# Mutating a minibinder against a HicB-like antitoxin

A tryptophan on a beta strand is the most distinctive residue of this site, which also takes in a run of three glycines and one face of a helix. The target is a HicB-like antitoxin domain-containing protein from a toxin-antitoxin system, and the binder is a helical minibinder of 84 residues.

Target sequence: MLKSYPVIFHKEEEGYWVEFPEFGGGTQGEDLEEAMKNARQMLESVLASYLDEGLVLPISSDIQKISVEDGFATMIQADPSPYLKNNKAIRKNVTVPEWLIRLADRDRVNYSEVLTKALEKKLQL

Starting binder: SRPKRLVRELKYMVDNGAPLKDAIEFAEKAVNTIIEDVKPSEAKIKALEYQVKFLKEALSNGGNPKAIRIPLKHFVLFLEKILQ

Here is the predicted structure of the unmutated complex.
């Protein structure tokens, strides 16, 4: 599951410092590449923490409305899934109408993949 | 070292659910000590100051304590990385 949030980069003489408008965390890097890597890692970790605590993810701000005096804003995309504490697949027994199951079996549908995507959509993830 | 000792104490406070006001005030003390003793780069100083400011504002605005503890926990990790 990929999520995108704006991140603000500020260049200083000796590197970049980074702020996250929705999350309040920050990071830095000695150059742009390090700052970008650290920002993505920070975003992944913070998103995973929100989901593990059952907190609603903040709505991503419109990057065009972010005013940056000294620096620039960019969108960073991250997937928190690998960092979730309860990310292992577990079995659930479900009942589905037989006519639909027959069509799904004919087309060799991956039930777990379809169900996972449907749950993510239903939960607005 | 003095900065490392303060960060270890802050980590203990945060891991054990210390009151947010106490933990954030201690984090500010740790940041001030890092700035004075370690004299990190300007980018690191700005990142430290921004995070302290954010945490203090979130607390004073009555933010959800669980949502405030997330950036606070990540701030401890950031402080540990600065002192590596």
């Amino acid at each position: 599951m990929l999520k995108s949030y704006p991140v603000i980069f500020h260049k200083e003489e000796e590197g970049y410092w980074v702020e996250f408008p929705e999350f309040g965390g920050g990071t830095q890097g000695e150059d742009l590449e390090e700052a970008m890597k650290n920002a993505r890692q920070m975003l992944e970790s913070v998103l995973a923490s929100y989901l593990d605590e059952g907190l609603v993810l903040p709505i991503s701000s419109d990057i065009q409305k972010i005013s940056v005096e000294d620096g620039f804003a960019t969108m960073i995309q991250a997937d928190p899934s690998p960092y979730l504490k309860n990310n292992k697949a577990i079995r659930k027994n479900v009942t589905v109408p037989e006519w639909l199951i027959r069509l799904a079996d004919r087309d060799r549908v991956n039930y777990s993949e379809v169900l996972t995507k449907a749950l993510e959509k239903k939960l607005q993830l | 070292s003095r900065p490392k000792r303060l960060v270890r104490e802050l980590k203990y406070m945060v891991d054990n659910g210390a009151p947010l006001k106490d933990a954030i005030e201690f984090a500010e003390k740790a940041v001030n000590t890092i700035i004075e003793d370690v004299k990190p780069s300007e980018a690191k100083i700005k990142a430290l100051e921004y995070q302290v400011k954010f945490l203090k504002e979130a607390l004073s605005n009555g933010g959800n304590p669980k949502a405030i503890r997330i950036p606070l926990k990540h701030f401890v990790l950031f402080l540990e990385k600065i002192l590596q």

All structures here are computed models of the two proteins together, and all outcomes are predictions drawn from them, not measurements. Each mutant is made from the running best, initially the starting binder, and compared with it. Residues belong to the binder unless identified as the target's.

## Mutant 1

What do S41P, E42D and A67L do to the starting binder?

Prediction: The mutant ranks lower. Pro41 only grazes target Glu14, against which serine rests. The shorter Asp42 leaves target Glu12 but lies near target Glu13, trading one like-charge pairing for another. Leu67 gains packing against target Tyr50, apparently too little to compensate.

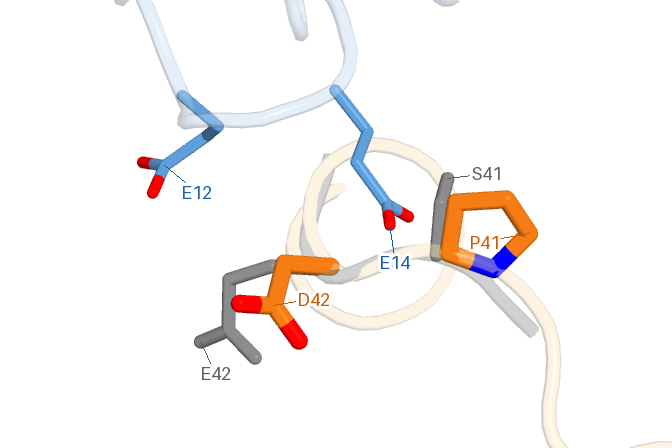
E42D and S41P, with old side chains in gray, new ones in orange, and target Glu12 and Glu14 in blue. In every panel, a dashed line is a polar contact in that particular model; the text goes by what most predictions agree on, which may be fewer bonds.

## Mutant 2

How does the binder fare with Y50N, N64W and H74L?

Prediction: It comes out far behind, with no reliable placement on the target. In the running best, Tyr50 lies against target Trp17, Glu19 and Gly24, His74 meets target Met42, Ser45 and Val46, and Asn64 merely brushes target Leu55. Removing both rings plausibly undermines the hold on strands and helix alike.

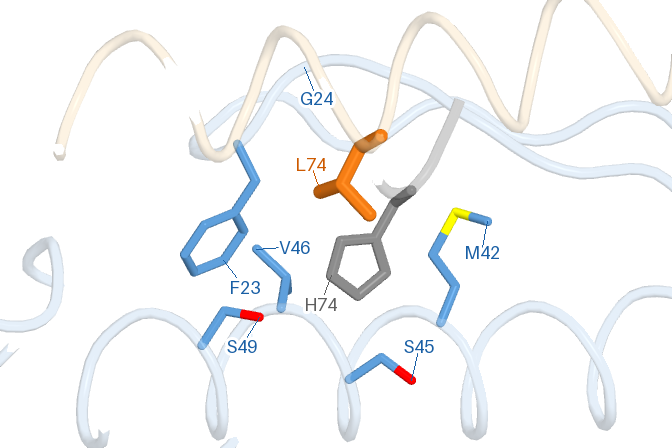
H74L beside target Met42, Ser45 and Val46.

## Mutant 3

Are K44Y, F54T and I70L helpful, harmless or harmful?

Prediction: Together they are predicted to be very harmful, and the modelled complex is too uncertain to read. The original residues all touch the target: Lys44 at its Gln28, Phe54 at its Phe23 and Gly24, and Ile70 at its Ser49 and Tyr50. Any of the three mutations could be responsible.

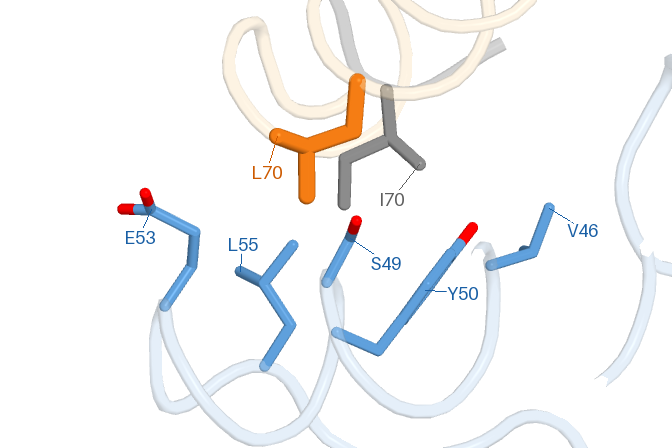
I70L near target Val46, Ser49 and Tyr50.

## Mutant 4

What follows from combining S41R, K44S and I70W?

Prediction: By the model, this mutant is far less likely to bind, and it finds no dependable position. Tryptophan may be too bulky where Ile70 meets the target helix, although the residues facing target Glu14 and Gln28 change too.

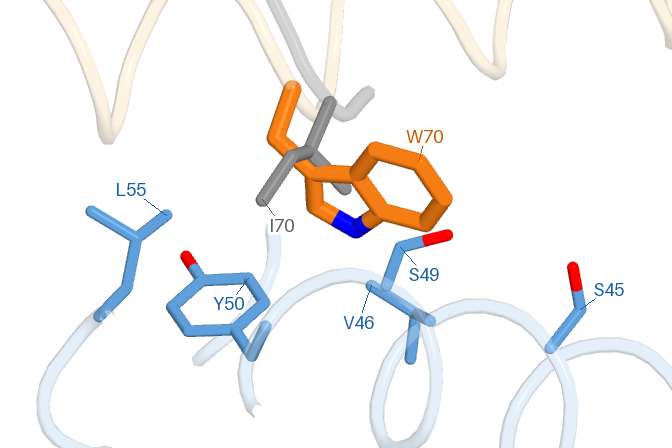
I70W with target Ser49, Tyr50 and Leu55.

## Mutant 5

Where does a mutant carrying A23V, S41T, F54Y and S60K rank?

Prediction: It ranks higher and becomes the running best, carrying all four mutations forward. Thr41 keeps the contact with target Glu14. Tyr54 adds a hydroxyl while retaining a ring against target Phe23 and Gly24. Positions 23 and 60 make no lasting target contact before or after, so the contacts leave the gain unexplained.

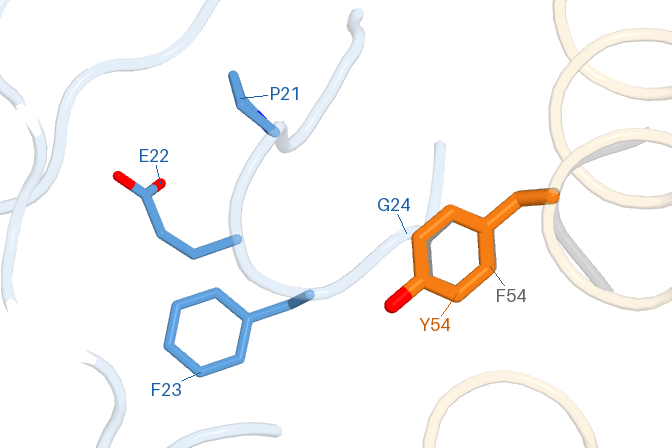
F54Y beside target Phe23 and Gly24.

## Mutant 6

What is the effect of K46R, A47Q, H74Y and K81M?

Prediction: The result is a much poorer predicted binder, without a trustworthy docked structure. In the running best, His74 hydrogen-bonds to target Ser45, and the longer tyrosine may not fit there. The other mutations alter Lys46, which forms a salt bridge with target Glu12, and two residues that touch the target only lightly.

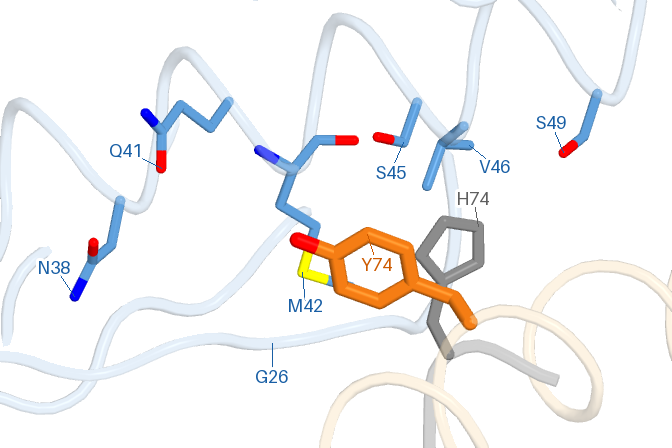
H74Y among target Met42, Ser45 and Val46.

## Mutant 7

How do E42R, Q51T and P71T change the ranking?

Prediction: The mutant comes out far ahead, and all three mutations join the running best. Arg42 replaces a like-charge pairing with a salt bridge to target Glu12, which Lys46 gives up. Thr51 keeps glutamine's hydrogen bond to the backbone of target Gly26. Where proline only skims the surface, Thr71 hydrogen-bonds to the backbone of target Phe23 and rests on target Gly24.

Nearby, Ala43, Tyr50 and Ala67 gain packing, while Ile70 and His74 lose some. The charge match and the new backbone bond are likely contributors, but their shares cannot be separated.

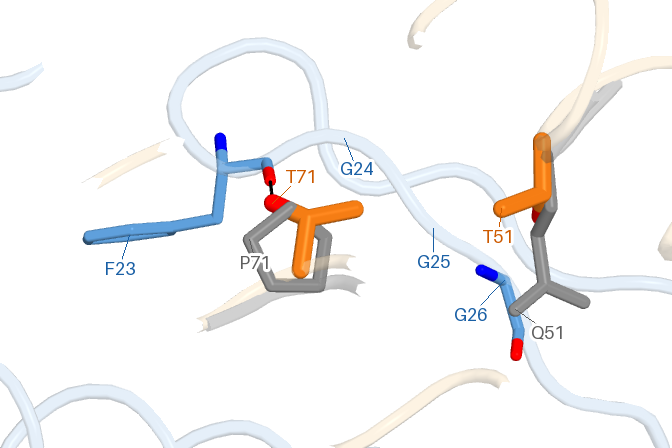
Q51T and P71T along target Phe23, Gly24, Gly25 and Gly26.

## Mutant 8

What happens with R42Y, N64W and T71H?

Prediction: This mutant ranks far lower. Tyr42 still touches target Glu12 but has no charge for a salt bridge. His71 keeps the backbone bond to target Phe23 and adds a hydrogen bond to target Tyr50, while Trp64, like asparagine, only brushes target Leu55. The lost charge pair is a reasonable suspect.

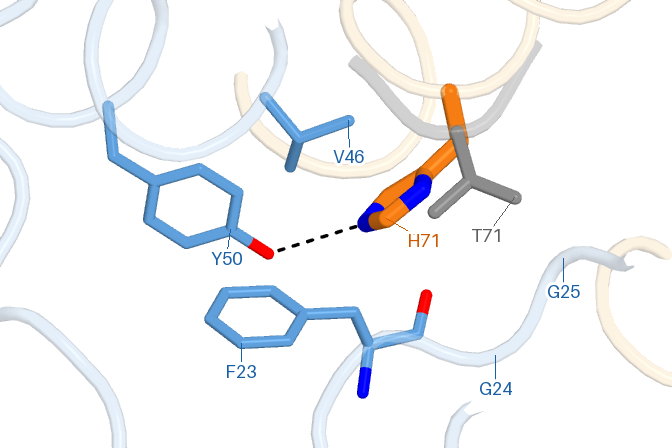
T71H with target Phe23, Gly24 and Tyr50.

## Mutant 9

How do K4R, F26I, N61E and I82V affect the design?

Prediction: They are predicted to be harmless but bring no gain, so the running best stays. None of these positions holds a steady contact with the target in either form, which probably explains the tie. Ala43 slips off target Trp17 at no evident cost.

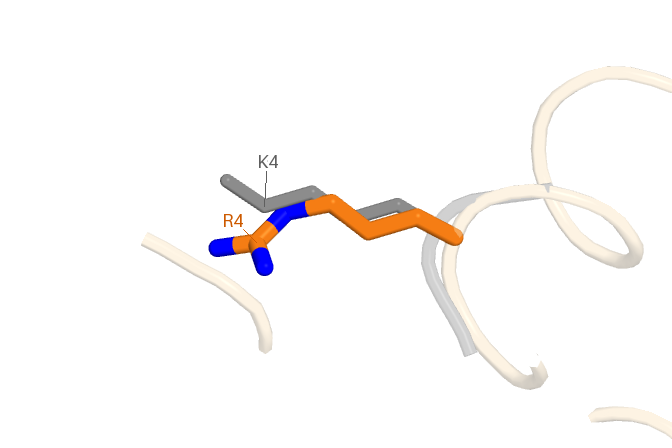
K4R, with no target residue near enough to draw.

## Mutant 10

Do Y50W, T51Q, V52I and T71V put the design ahead or behind?

Prediction: It comes out behind. Val71 resembles threonine in shape but lacks its hydroxyl, and the bond to the backbone of target Phe23 disappears. Trp50 stays on target Trp17 and Glu19 but no longer packs against the glycines. Trp50 and Gln51 add backbone bonds to target Gly25 and Gly24 respectively, and position 52 remains outside the interface. Extra hydrogen bonds evidently need not improve a design.

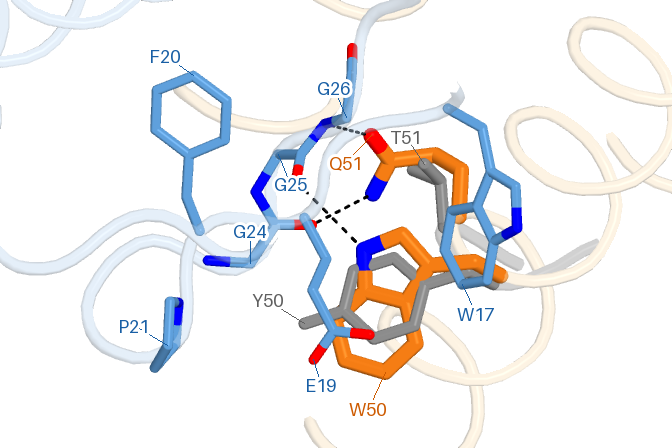
Y50W and T51Q near target Trp17, Glu19, Gly24 and Gly25.

## Mutant 11

What does the model make of T51K, K66A, F75L and K81E?

Prediction: This is a poorer predicted binder. Lys51 preserves the backbone bond to target Gly26, Ala66 still reaches target Leu55, and position 75 has no steady target contact either way. Glu81 loses only a faint touch on target Asn38. These small shifts offer no clear cause.

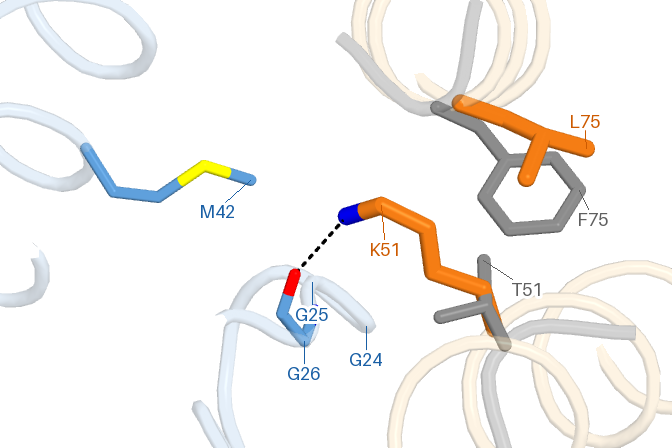
T51K and F75L with target Gly25, Gly26 and Met42.

## Mutant 12

How does a mutant with A43L, Y54R and I70V compare?

Prediction: It ranks about level, and the running best is kept. Leu43 extends alanine's contacts to target Gly15, Tyr16 and Gln28. Arg54 trades packing on target Phe23 for a backbone bond to target Pro21, and Val70 retains isoleucine's partners. Arg42 and Thr51 lose some packing, so gains and losses may cancel.

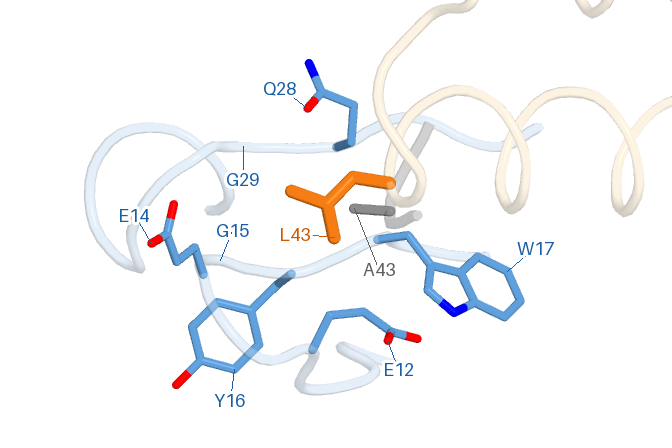
A43L beside target Glu12, Tyr16, Trp17 and Gln28.

## Mutant 13

What comes of Y50Q, Y54R and I70A together?

Prediction: The set is predicted to be very harmful. Gln50 touches target Trp17 and hydrogen-bonds to target Glu19 but no longer covers the glycines, and Ala70 loses target Ser49. Arg54 again bonds to the target backbone. Since Y54R is tolerated in mutant 12, suspicion falls on the smaller side chains at 50 and 70.

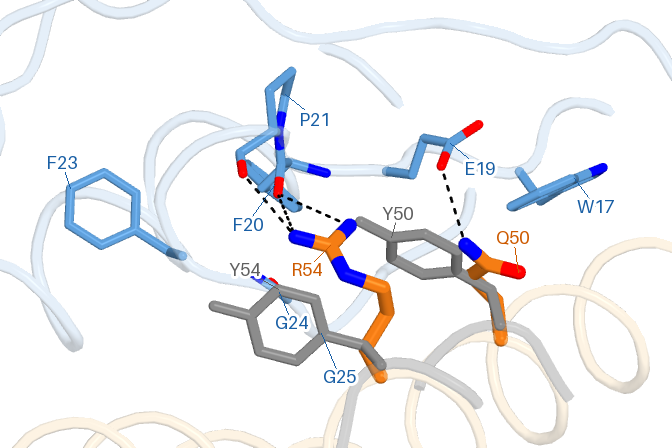
Y50Q and Y54R with target Trp17, Glu19, Pro21 and Gly24.

## Mutant 14

Where do K44I, K46R, I70F and F78I leave the binder?

Prediction: They leave it far behind in the ranking. Ile78 gives up phenylalanine's packing against target Thr27 and Gln28. Ile44 stays on target Gln28, Arg46 gains a salt bridge to target Glu12, and Phe70 spreads to target Glu53 and Leu55. The missing ring at 78, or excess bulk at 70, may outweigh those additions.

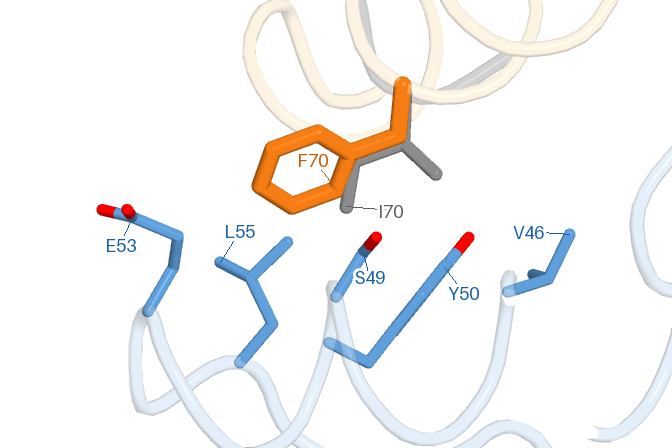
I70F among target Ser49, Tyr50, Glu53 and Leu55.

## Mutant 15

Is binding predicted to be more or less likely with Y50L, I70W and K81S?

Prediction: The model finds it much less likely and settles on no credible complex. Leu50 removes the ring that lies against target Trp17, and Trp70 may crowd the target helix, as suspected in mutant 4. Lys81 hardly reaches target Asn38, so its replacement probably matters less.

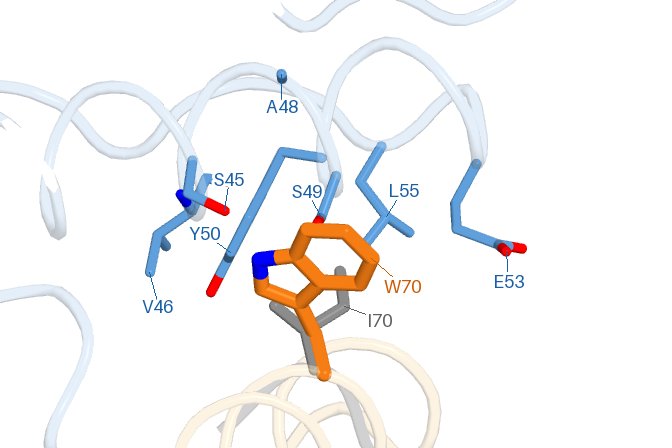
I70W, overlaid on the earlier design's pose, near target Ser49, Tyr50 and Leu55.

## Mutant 16

What results from T41A, I70L, H74T and F78T?

Prediction: The mutant ranks much lower. Thr74 loses histidine's hydrogen bond to target Ser45 and its packing there, Thr78 falls out of steady contact, and Ala41 scarcely meets target Glu14. Leu70 reaches additional target residues, but the shorter side chains at 74 and 78 seem unable to span the gap to the target.

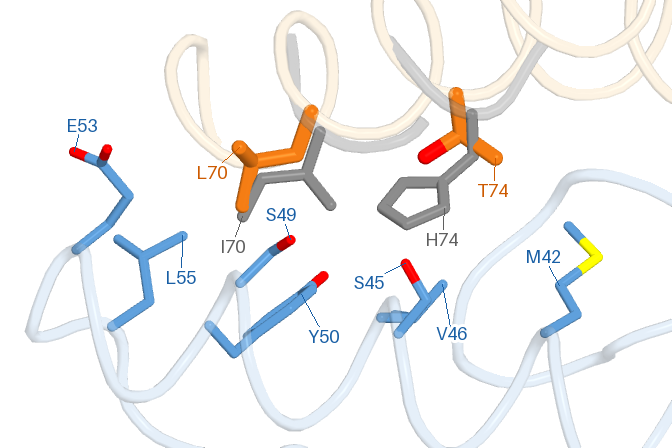
I70L and H74T along target Met42, Ser45, Ser49 and Tyr50.

## Mutant 17

How does the design respond to K44N, A67L, T71Q and H74S?

Prediction: It becomes a far poorer predicted binder. Gln71 loses the backbone bond to target Phe23, and Ser74 loses the bond to target Ser45, leaving both with only glancing contacts. Asn44 adds a hydrogen bond to target Gln28, and Leu67 stays on target Tyr50. New bonds elsewhere apparently cannot replace the close fit at 71 and 74.

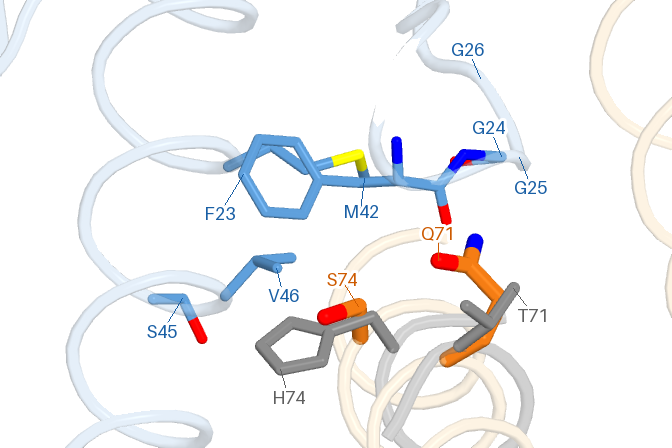
H74S and T71Q with target Phe23, Gly24, Ser45 and Val46.

## Mutant 18

What is the outcome of T41H, K46Y, Y50S and H74F?

Prediction: This mutant comes out far behind. His41 leaves target Glu14, Tyr46 only grazes target Trp17, and Ser50 loses nearly all of tyrosine's contacts. Phe74 packs against the target helix but cannot hydrogen-bond to its Ser45, and Thr51 loses its backbone bond too. The damage is probably shared among several positions.

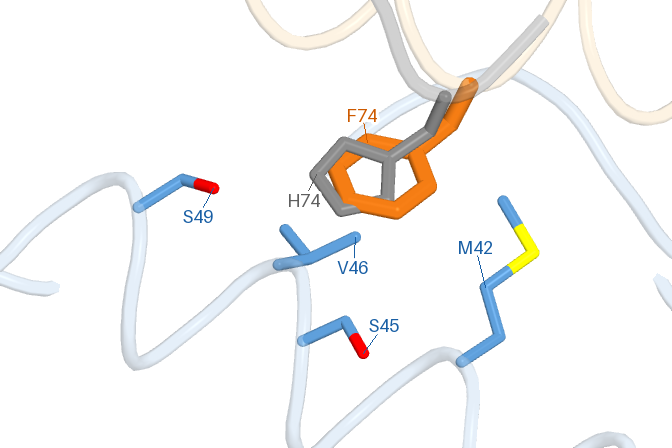
H74F beside target Met42, Ser45 and Val46.

## The best design and what the target wants

Mutant 7 is the overall best and ranks far above the starting binder in the prediction. It carries A23V, S41T, F54Y and S60K from mutant 5, plus E42R, Q51T and P71T.

Final binder: SRPKRLVRELKYMVDNGAPLKDVIEFAEKAVNTIIEDVKPTRAKIKALEYTVKYLKEALKNGGNPKAIRITLKHFVLFLEKILQ

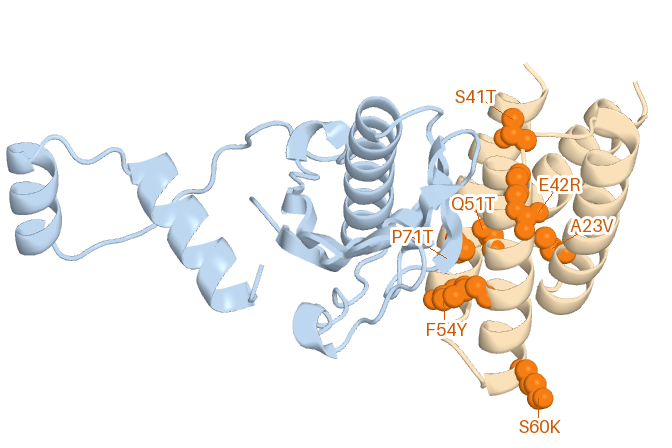
The whole final complex, with the target in pale blue, the binder in pale orange and side chains that differ from the start as orange spheres.

The binder's third and fourth helices carry the interface. Because every mutant combines several mutations, the preference at each position is an inference.

On the third helix, the predictions favor a positive charge at 42, with arginine facing target Glu12, and tyrosine at 50 across target Trp17, Glu19 and the glycines. Glycines have no side chains to shield the backbone, which plausibly suits flat rings such as Tyr50 and Tyr54 and small hydrogen-bonding residues such as Thr51.

On the fourth helix, they favor threonine at 71, bonded to the backbone of target Phe23, and histidine at 74, which both packs and bonds to target Ser45. They also favor phenylalanine at 78 against target Thr27 and Gln28, and a medium, beta-branched hydrophobic residue at 70, isoleucine or perhaps valine, against target Ser49 and Tyr50.

The predictions argue against an acid at 42, aromatic bulk or alanine at 70, smaller side chains at 50, 74 or 78, and giving up Thr71 or His74 for extra contacts elsewhere.